Substitutions in a minibinder for a Halonatronomonas betaini transcriptional regulator

The target is a winged helix-turn-helix transcriptional regulator from Halonatronomonas betaini.

Target sequence: MHDKFAYFFKSFSHNSRNKILRLLAENQEMTVDALGKEMQINPSTISRHLNTLKMQGVVQMRVDAPSHYYSINETTIINNFKEFMEFLNFEEVENEIKE

Starting binder: MLSRDERIDAAVEFAKRRRESGGIGSPPFDEFLEILAAILRRRPNPELDRLLDKYVRIAERLQ

Predicted starting complex, target first:
């Protein structure tokens, strides 16, 4: 049973990336420069973290040239939580049947 | 009667307590729930509210 949930939840195991995600969730969307100012971290480091999060599917980006705005990919968050809840509900039903 | 924010907080605290006593959950899952809570506080989502309540009920039965 390879747990795809373990891979998804690993997206939330890095302190700096978690802080980026929290800021995006609270502010809807932010640029690299805004995140760098809030976290007092170089923009190049922020950009690298955002690329990792985007590859993991938890962050998305839109272009309003010349600006790049990053936000939480809410569809990914919601869908993975729903799938996890379906997994938990399935285990609940199996435990009741084994009576 | 718990407010919506209190129910969200309770779900996060419940996950933390279960992890500390050897139950389901993990630190990355706790952080995921915090992100979800932030999204829910910004705008209503009845489907997610229902799923969060269900998570607590299932987790209590798995104790």
């Amino acid at each position: 049973m390879h747990d795809k949930f373990a891979y998804f939840f690993k997206s939330f195991s890095h302190n700096s990336r978690n802080k980026i995600l929290r800021l995006l969730a609270e502010n809807q969307e932010m640029t690299v420069d805004a995140l760098g100012k809030e976290m007092q971290i170089n923009p190049s480091t922020i950009s690298r973290h955002l690329n990792t999060l985007k590859m993991q599917g938890v962050v998305q980006m839109r272009v309003d040239a010349p600006s790049h705005y990053y936000s939480i990919n809410e569809t990914t968050i919601i869908n993975n939580f729903k799938e996890f809840m379906e997994f938990l509900n399935f285990e609940e039903v199996e435990n009741e049947i084994k009576e | 009667m718990l407010s919506r924010d209190e129910r969200i907080d309770a779900a996060v605290e419940f996950a933390k307590r279960r992890r500390e006593s050897g139950g389901i959950g993990s630190p990355p899952f706790d952080e995921f729930l915090e992100i979800l809570a932030a999204i829910l506080r910004r705008r209503p989502n009845p489907e997610l509210d229902r799923l969060l309540d269900k998570y607590v009920r299932i987790a209590e039965r798995l104790q």

All structures and outcomes here are computed, and none is confirmed by experiment.

1. According to the prediction, P28R with R43N leaves the binder no better or worse at holding the target. In binder helix 2, Arg28 keeps proline's contacts with target Phe9 and Ser13 but exchanges Phe12 for Lys10. In the loop beyond, Asn43 trades a salt bridge to target Glu74 for a hydrogen bond to Gln28. The starting design remains the parent.

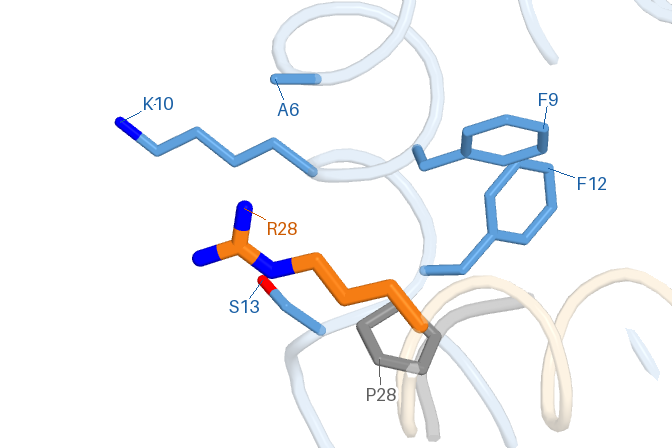
P28R near target Phe9, Lys10 and Ser13; close-ups show old side chains in gray, new ones in orange and target residues in blue. Only one of the repeated predictions is pictured each time, with dashes for its possible hydrogen bonds; the text goes by what most predictions agree on, which may be fewer bonds.

2. With P28A, E34G and R42K, all in helix 2, predicted affinity is unchanged. Ala28 retains proline's contacts, while Gly34 nearly loses touch with target Arg22. Lys42 rests against target Glu26, giving up arginine's salt bridge to Glu74 and hydrogen bond to the Ala25 backbone. Those polar links appear dispensable here.

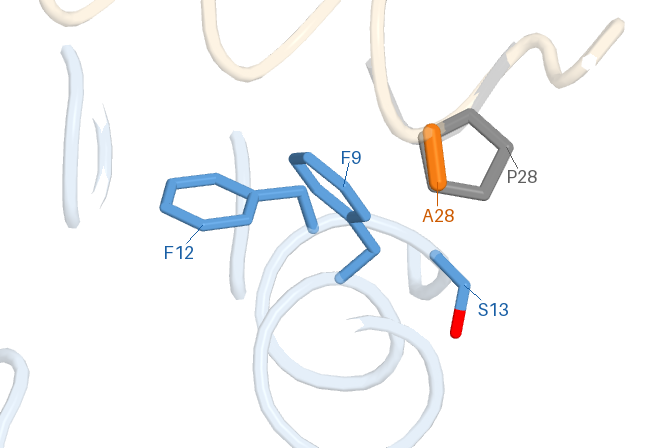
P28A with target Phe9, Phe12 and Ser13.

3. A11V with L48M improves modelled binding over the parent. In helix 1, Val11 reaches target Phe81, where alanine had no steady contact. In helix 3, Met48 meets target Ile78 as leucine did. Added nonpolar contact with the aromatic ring is a plausible cause, though neither substitution is tried alone. This candidate becomes the parent.

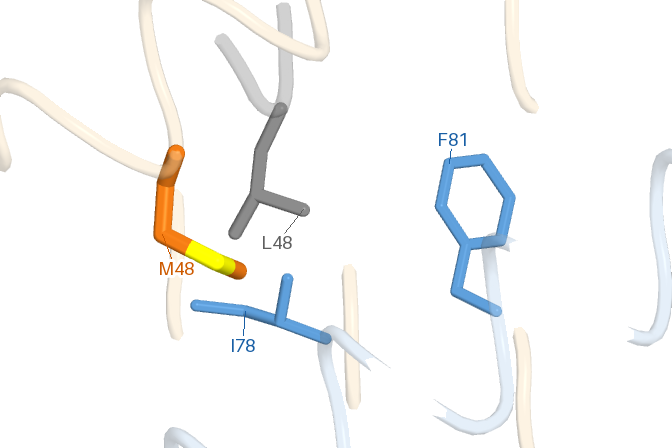
L48M with target Ile78 and Phe81.

4. Per the model, R18K with R61E probably does not alter affinity. Lys18, in helix 1, replaces arginine's hydrogen bond to the target Leu88 backbone with a salt bridge to Glu92. Glu61, in helix 3, leaves target Ile97 and sits near the like-charged Glu96. The effects may cancel, or both may be small.

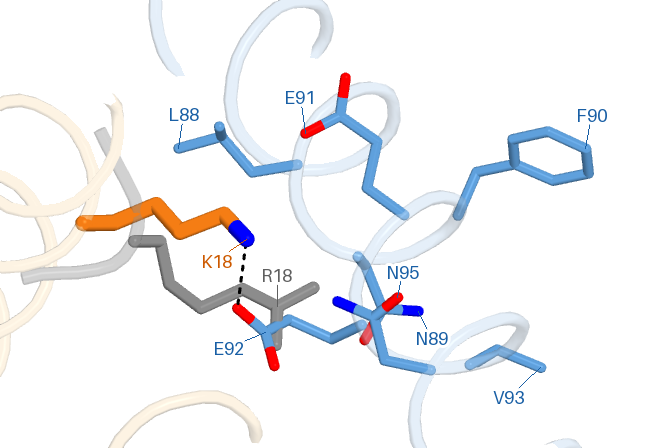
R18K with target Leu88 and Glu92.

5. The V12A, P28S and L62E candidate is indistinguishable from the parent in predicted binding. Binder position 12 has no steady target contact either way. Ser28 keeps proline's contacts and adds a hydrogen bond to the target Phe9 backbone, while Glu62, at the end of helix 3, loses leucine's contact with target Val93.

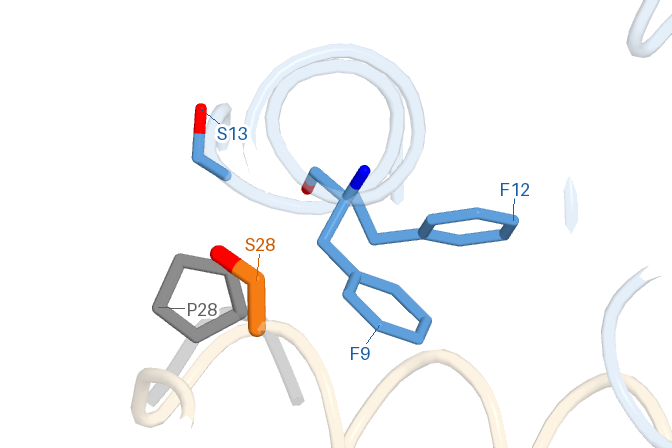
P28S with target Phe9, Phe12 and Ser13.

6. P28A with I58R is predicted to hold the target about as well as the parent does. Ala28 again preserves proline's contacts. In helix 3, Arg58 stays against target Phe90 but loses Glu94. Accepting a charge in place of isoleucine suggests that this position is peripheral.

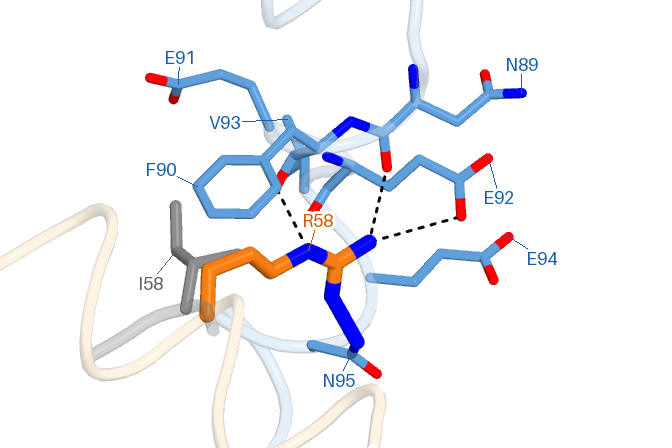
I58R with target Phe90 and Glu94.

7. After E31T and F32N, in helix 2, computed affinity is reduced. Binder Phe32 nestles among target Phe8, Phe9, Phe12, Ile77 and Phe81, whereas Asn32 retains only Phe12. A small polar amide is a poor match for this hydrophobic pocket, which probably explains the decline, although Thr31 also loses the salt bridge to target Arg22. The parent stays.

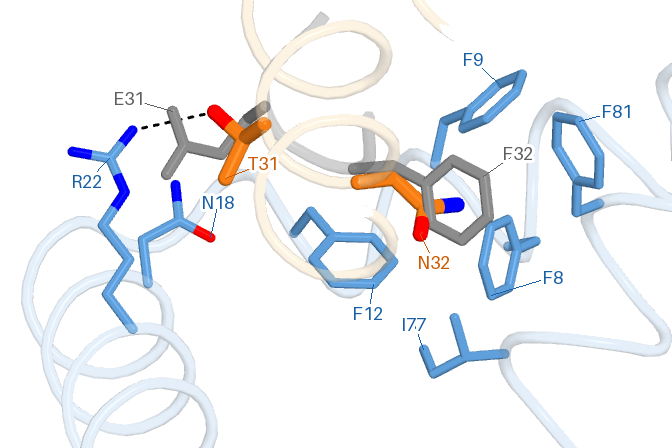
F32N and E31T with target Phe8, Phe9, Phe12, Arg22 and Phe81.

8. With P28F, E31Y and I35V, modelled binding holds steady. Phe28 exchanges target Phe12 for Lys10, and the smaller Val35, also in helix 2, still touches target Phe12 and Leu21. Tyr31 lies against target Phe12 and Asn18 without the Arg22 salt bridge. That bridge seems expendable, pointing to position 32 as the main problem in candidate 7.

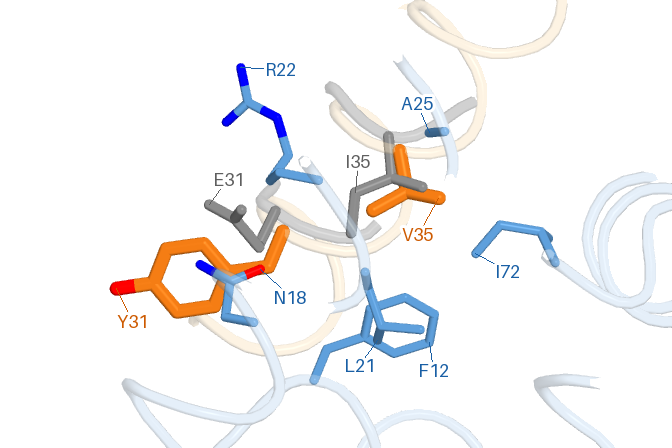
I35V and E31Y with target Phe12, Asn18, Leu21 and Arg22.

9. I39L with R42K probably leaves affinity where it is, the model indicates. Late in helix 2, Leu39 preserves isoleucine's contacts with target Ala25, Ile72, Glu74 and Ile77, as suits a hydrophobic side chain of equal size. Lys42 again gives up arginine's polar links to lie against target Glu26.

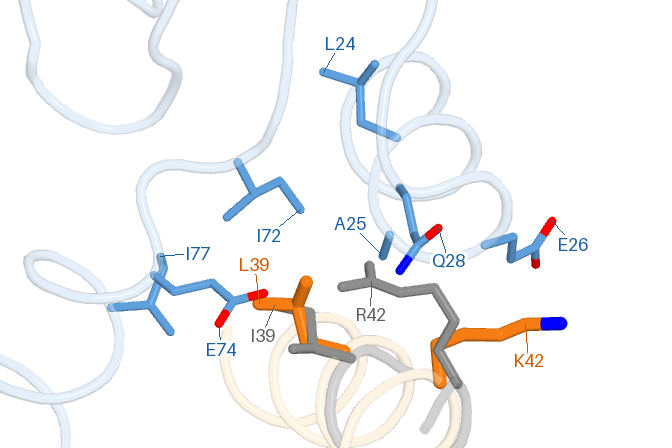
I39L and R42K with target Ala25, Glu26, Ile72, Glu74 and Ile77.

10. Set against the parent, the E31H and L62F candidate shows comparable predicted binding. His31 keeps target Asn18 but loses the salt bridge to Arg22, which pairs with binder Glu34 instead and may be compensated that way. Phe62 leaves target Val93 and only grazes Glu92.

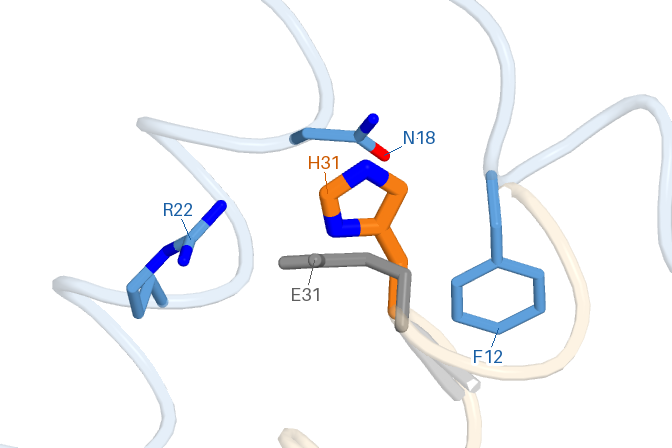
E31H with target Phe12, Asn18 and Arg22.

11. According to the prediction, I24V with I58Y neither tightens nor loosens the binder's hold. In the loop between helices 1 and 2, the shorter Val24 loses contact with target Phe87. Tyr58 keeps target Phe90 and exchanges Glu94 for Asn89 and Val93, so its larger ring brings no evident net benefit.

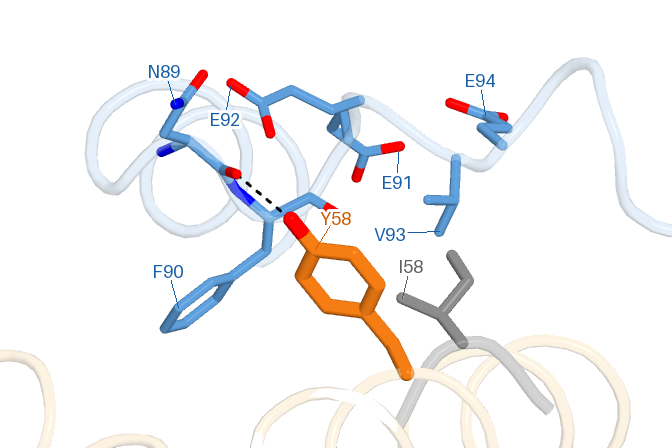
I58Y with target Asn89, Phe90 and Val93.

12. With R19A, A38I and M48R, predicted affinity is greatly improved. In helix 1, Ala19 meets target Phe84, where arginine only brushed Leu88. In helix 2, Ile38 covers target Ala25 and Glu26, a surface alanine scarcely reached. Arg48 exchanges contact with target Ile78 for a salt bridge to Glu74. Closer fit and complementary charge could both contribute, and their shares cannot be separated. All three substitutions enter the new parent.

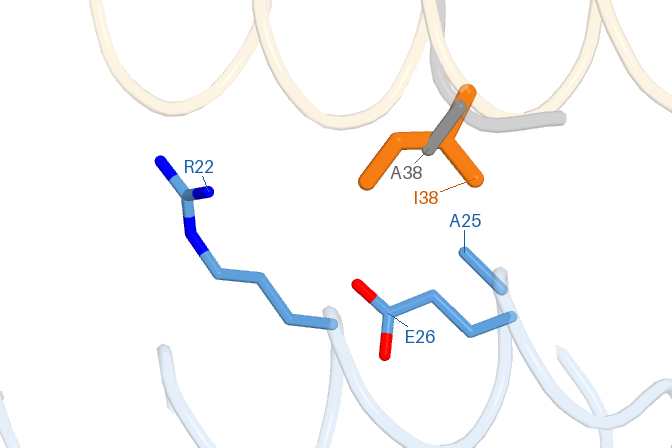
A38I with target Arg22, Ala25 and Glu26.

13. With V11A and E47M, modelled binding deteriorates sharply. Ala11 loses valine's contact with target Phe81, and Met47, in helix 3, loses glutamate's salt bridge to target Lys82. That bridge also disappears in candidate 2 without a net cost, so the loss of valine is the likelier cause, consistent with candidate 3. The parent is retained.

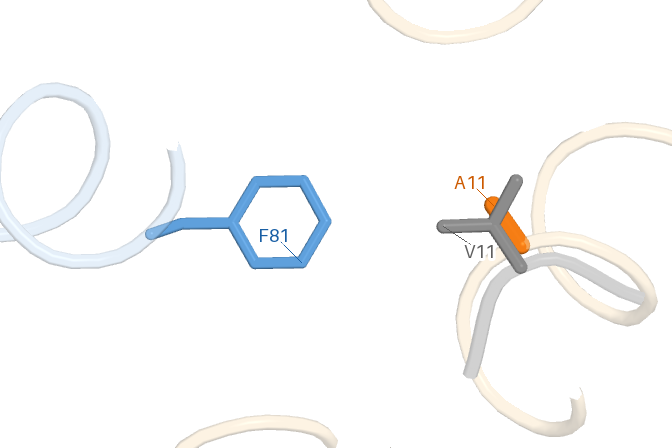
V11A with target Phe81.

14. Per the model, F14I with I38N probably lowers affinity. In helix 1, Ile14 loses the contacts phenylalanine made with target Met85 and Asn89, and binder Arg18 loses its hydrogen bond to Asn89. The polar Asn38 keeps target Ala25 but not Glu26. Reduced nonpolar coverage at either site could be responsible, and neither substitution is kept.

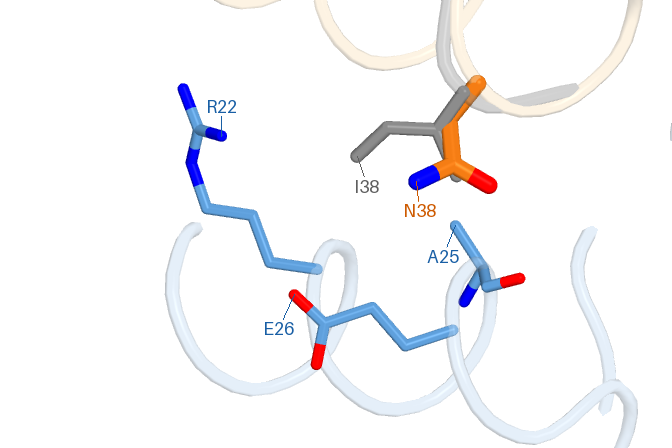
I38N with target Arg22, Ala25 and Glu26.

15. The I24F and R42K candidate is superior to the parent in predicted binding. Phe24 keeps target Phe84 and Leu88 and exchanges Met1 for Phe87, placing its ring among aromatic neighbours. Lys42 replaces a hydrogen bond to the target Glu26 backbone with a salt bridge to that residue. R42K appears in earlier neutral candidates, which favors Phe24 as the cause, but the salt bridge is new and may help. This candidate becomes the parent.

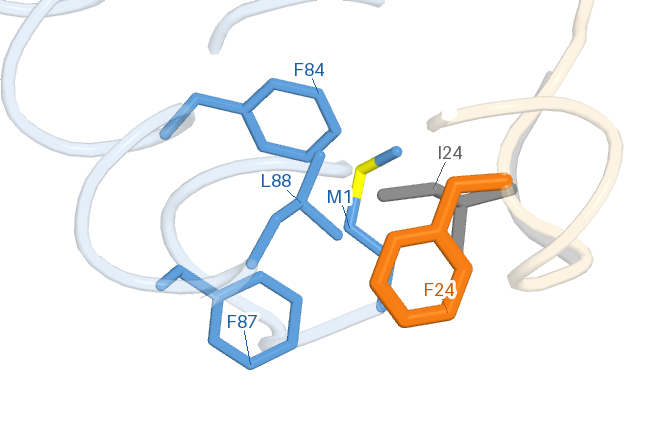
I24F with target Met1, Phe84, Phe87 and Leu88.

16. R57H with I58M makes the binder no better or worse at holding the target, by prediction. In this parent, neither helix 3 position has a steady target contact before or after substitution, which fits the lack of effect.

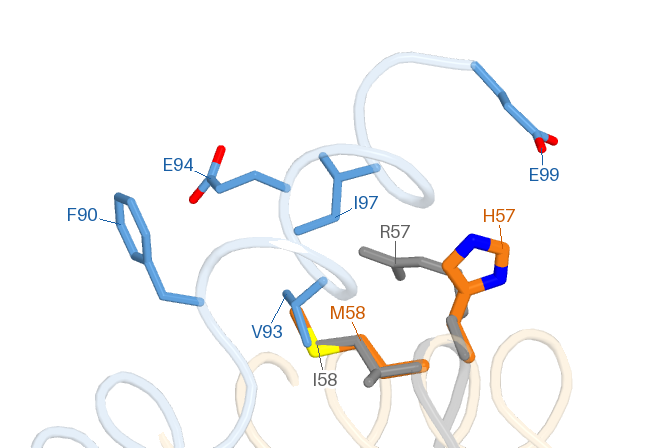
I58M and R57H with target Phe90, Val93, Glu94 and Ile97.

17. After E31T and F32I, expected affinity is reduced. Thr31 keeps target Phe12 and Asn18 but loses the Arg22 salt bridge. Ile32 still touches target Phe8, Phe9 and Phe12, yet falls short of Ile77 and Phe81. Hydrophobic character alone seems insufficient, as the pocket apparently needs phenylalanine's reach. The parent stays.

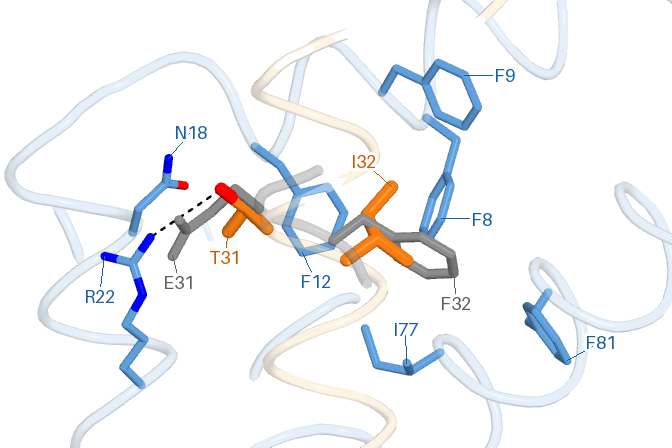
F32I and E31T with target Phe9, Phe12, Arg22, Ile77 and Phe81.

18. With P28H and F32V, modelled binding falls far below the parent's. His28 keeps target Ser13 and hydrogen-bonds to the Phe12 backbone. Val32, like isoleucine, loses target Ile77 and Phe81. Given the tolerance of position 28 so far, an underfilled pocket is the likelier cause, though histidine may add to it. Both are discarded.

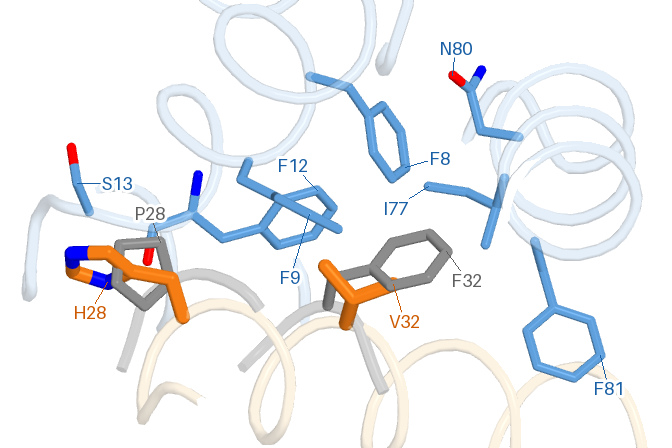
F32V and P28H with target Phe12, Ser13, Ile77 and Phe81.

19. L36K with I58L probably lowers affinity severely, according to the model. The binder can no longer be placed reliably, so its new contacts are unknown. In the parent, Leu36 of helix 2 lies against target Ile77 and Phe81, while Ile58 has no steady contact. A charge forced into that hydrophobic patch is the probable cause, since position 58 accepts several other residues. The parent stands.

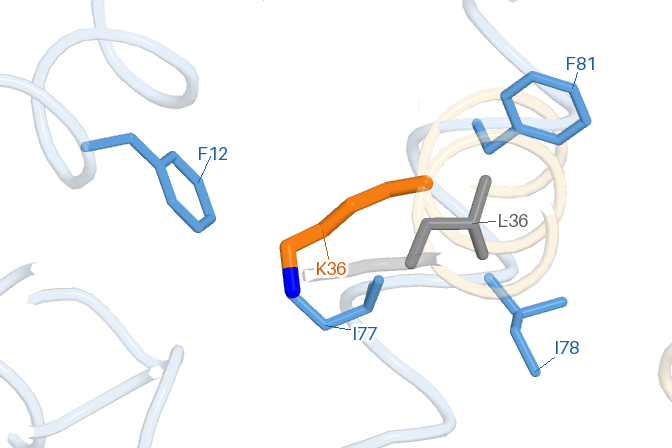
L36K, laid onto the parent's pose, with target Phe12, Ile77, Ile78 and Phe81.

Candidate 15 is the best design overall, with a confidently modelled interface and predicted binding far better than the starting design's. It carries A11V, R19A, I24F, A38I, R42K and L48R, the last by way of methionine.

Final binder: MLSRDERIDAVVEFAKRRAESGGFGSPPFDEFLEILAIILRKRPNPERDRLLDKYVRIAERLQ

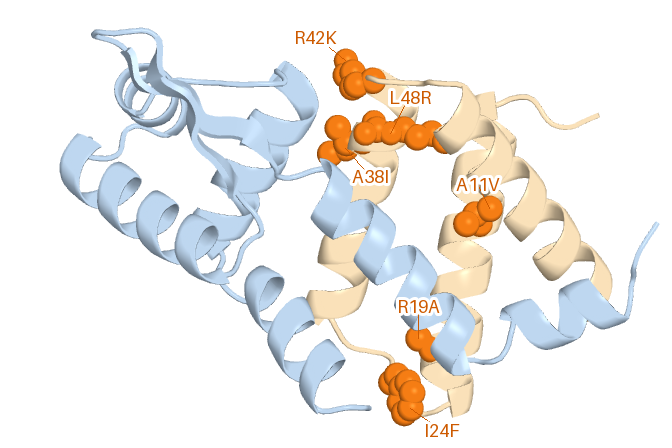
The final complex, with the target pale blue, the binder pale orange and side chains that differ from the start as orange spheres.

The predictions favor a binder that covers the target's phenylalanine-rich helical surface. At its centre, they favor binder Phe32 spanning target Phe8, Phe9, Phe12, Ile77 and Phe81, supported by Leu36 and by aliphatic residues at 35 and 39. Around this core they favor binder Val11 against target Phe81, Phe14 against Met85, a small residue at 19 beside Phe84, an aromatic ring at 24 among Phe84, Phe87 and Leu88, and Ile38 over Ala25 and Glu26. Positive charges at binder positions 42 and 48 complement target Glu26 and Glu74. These preferences are all inferred from combined substitutions.

Binder positions 28, 31, 58 and 62 accept varied side chains in otherwise neutral candidates and look less rewarding to change. The predictions argue against a smaller or polar residue at 32, a charge at 36 and, less firmly, trimming Val11 or Phe14 or making position 38 polar.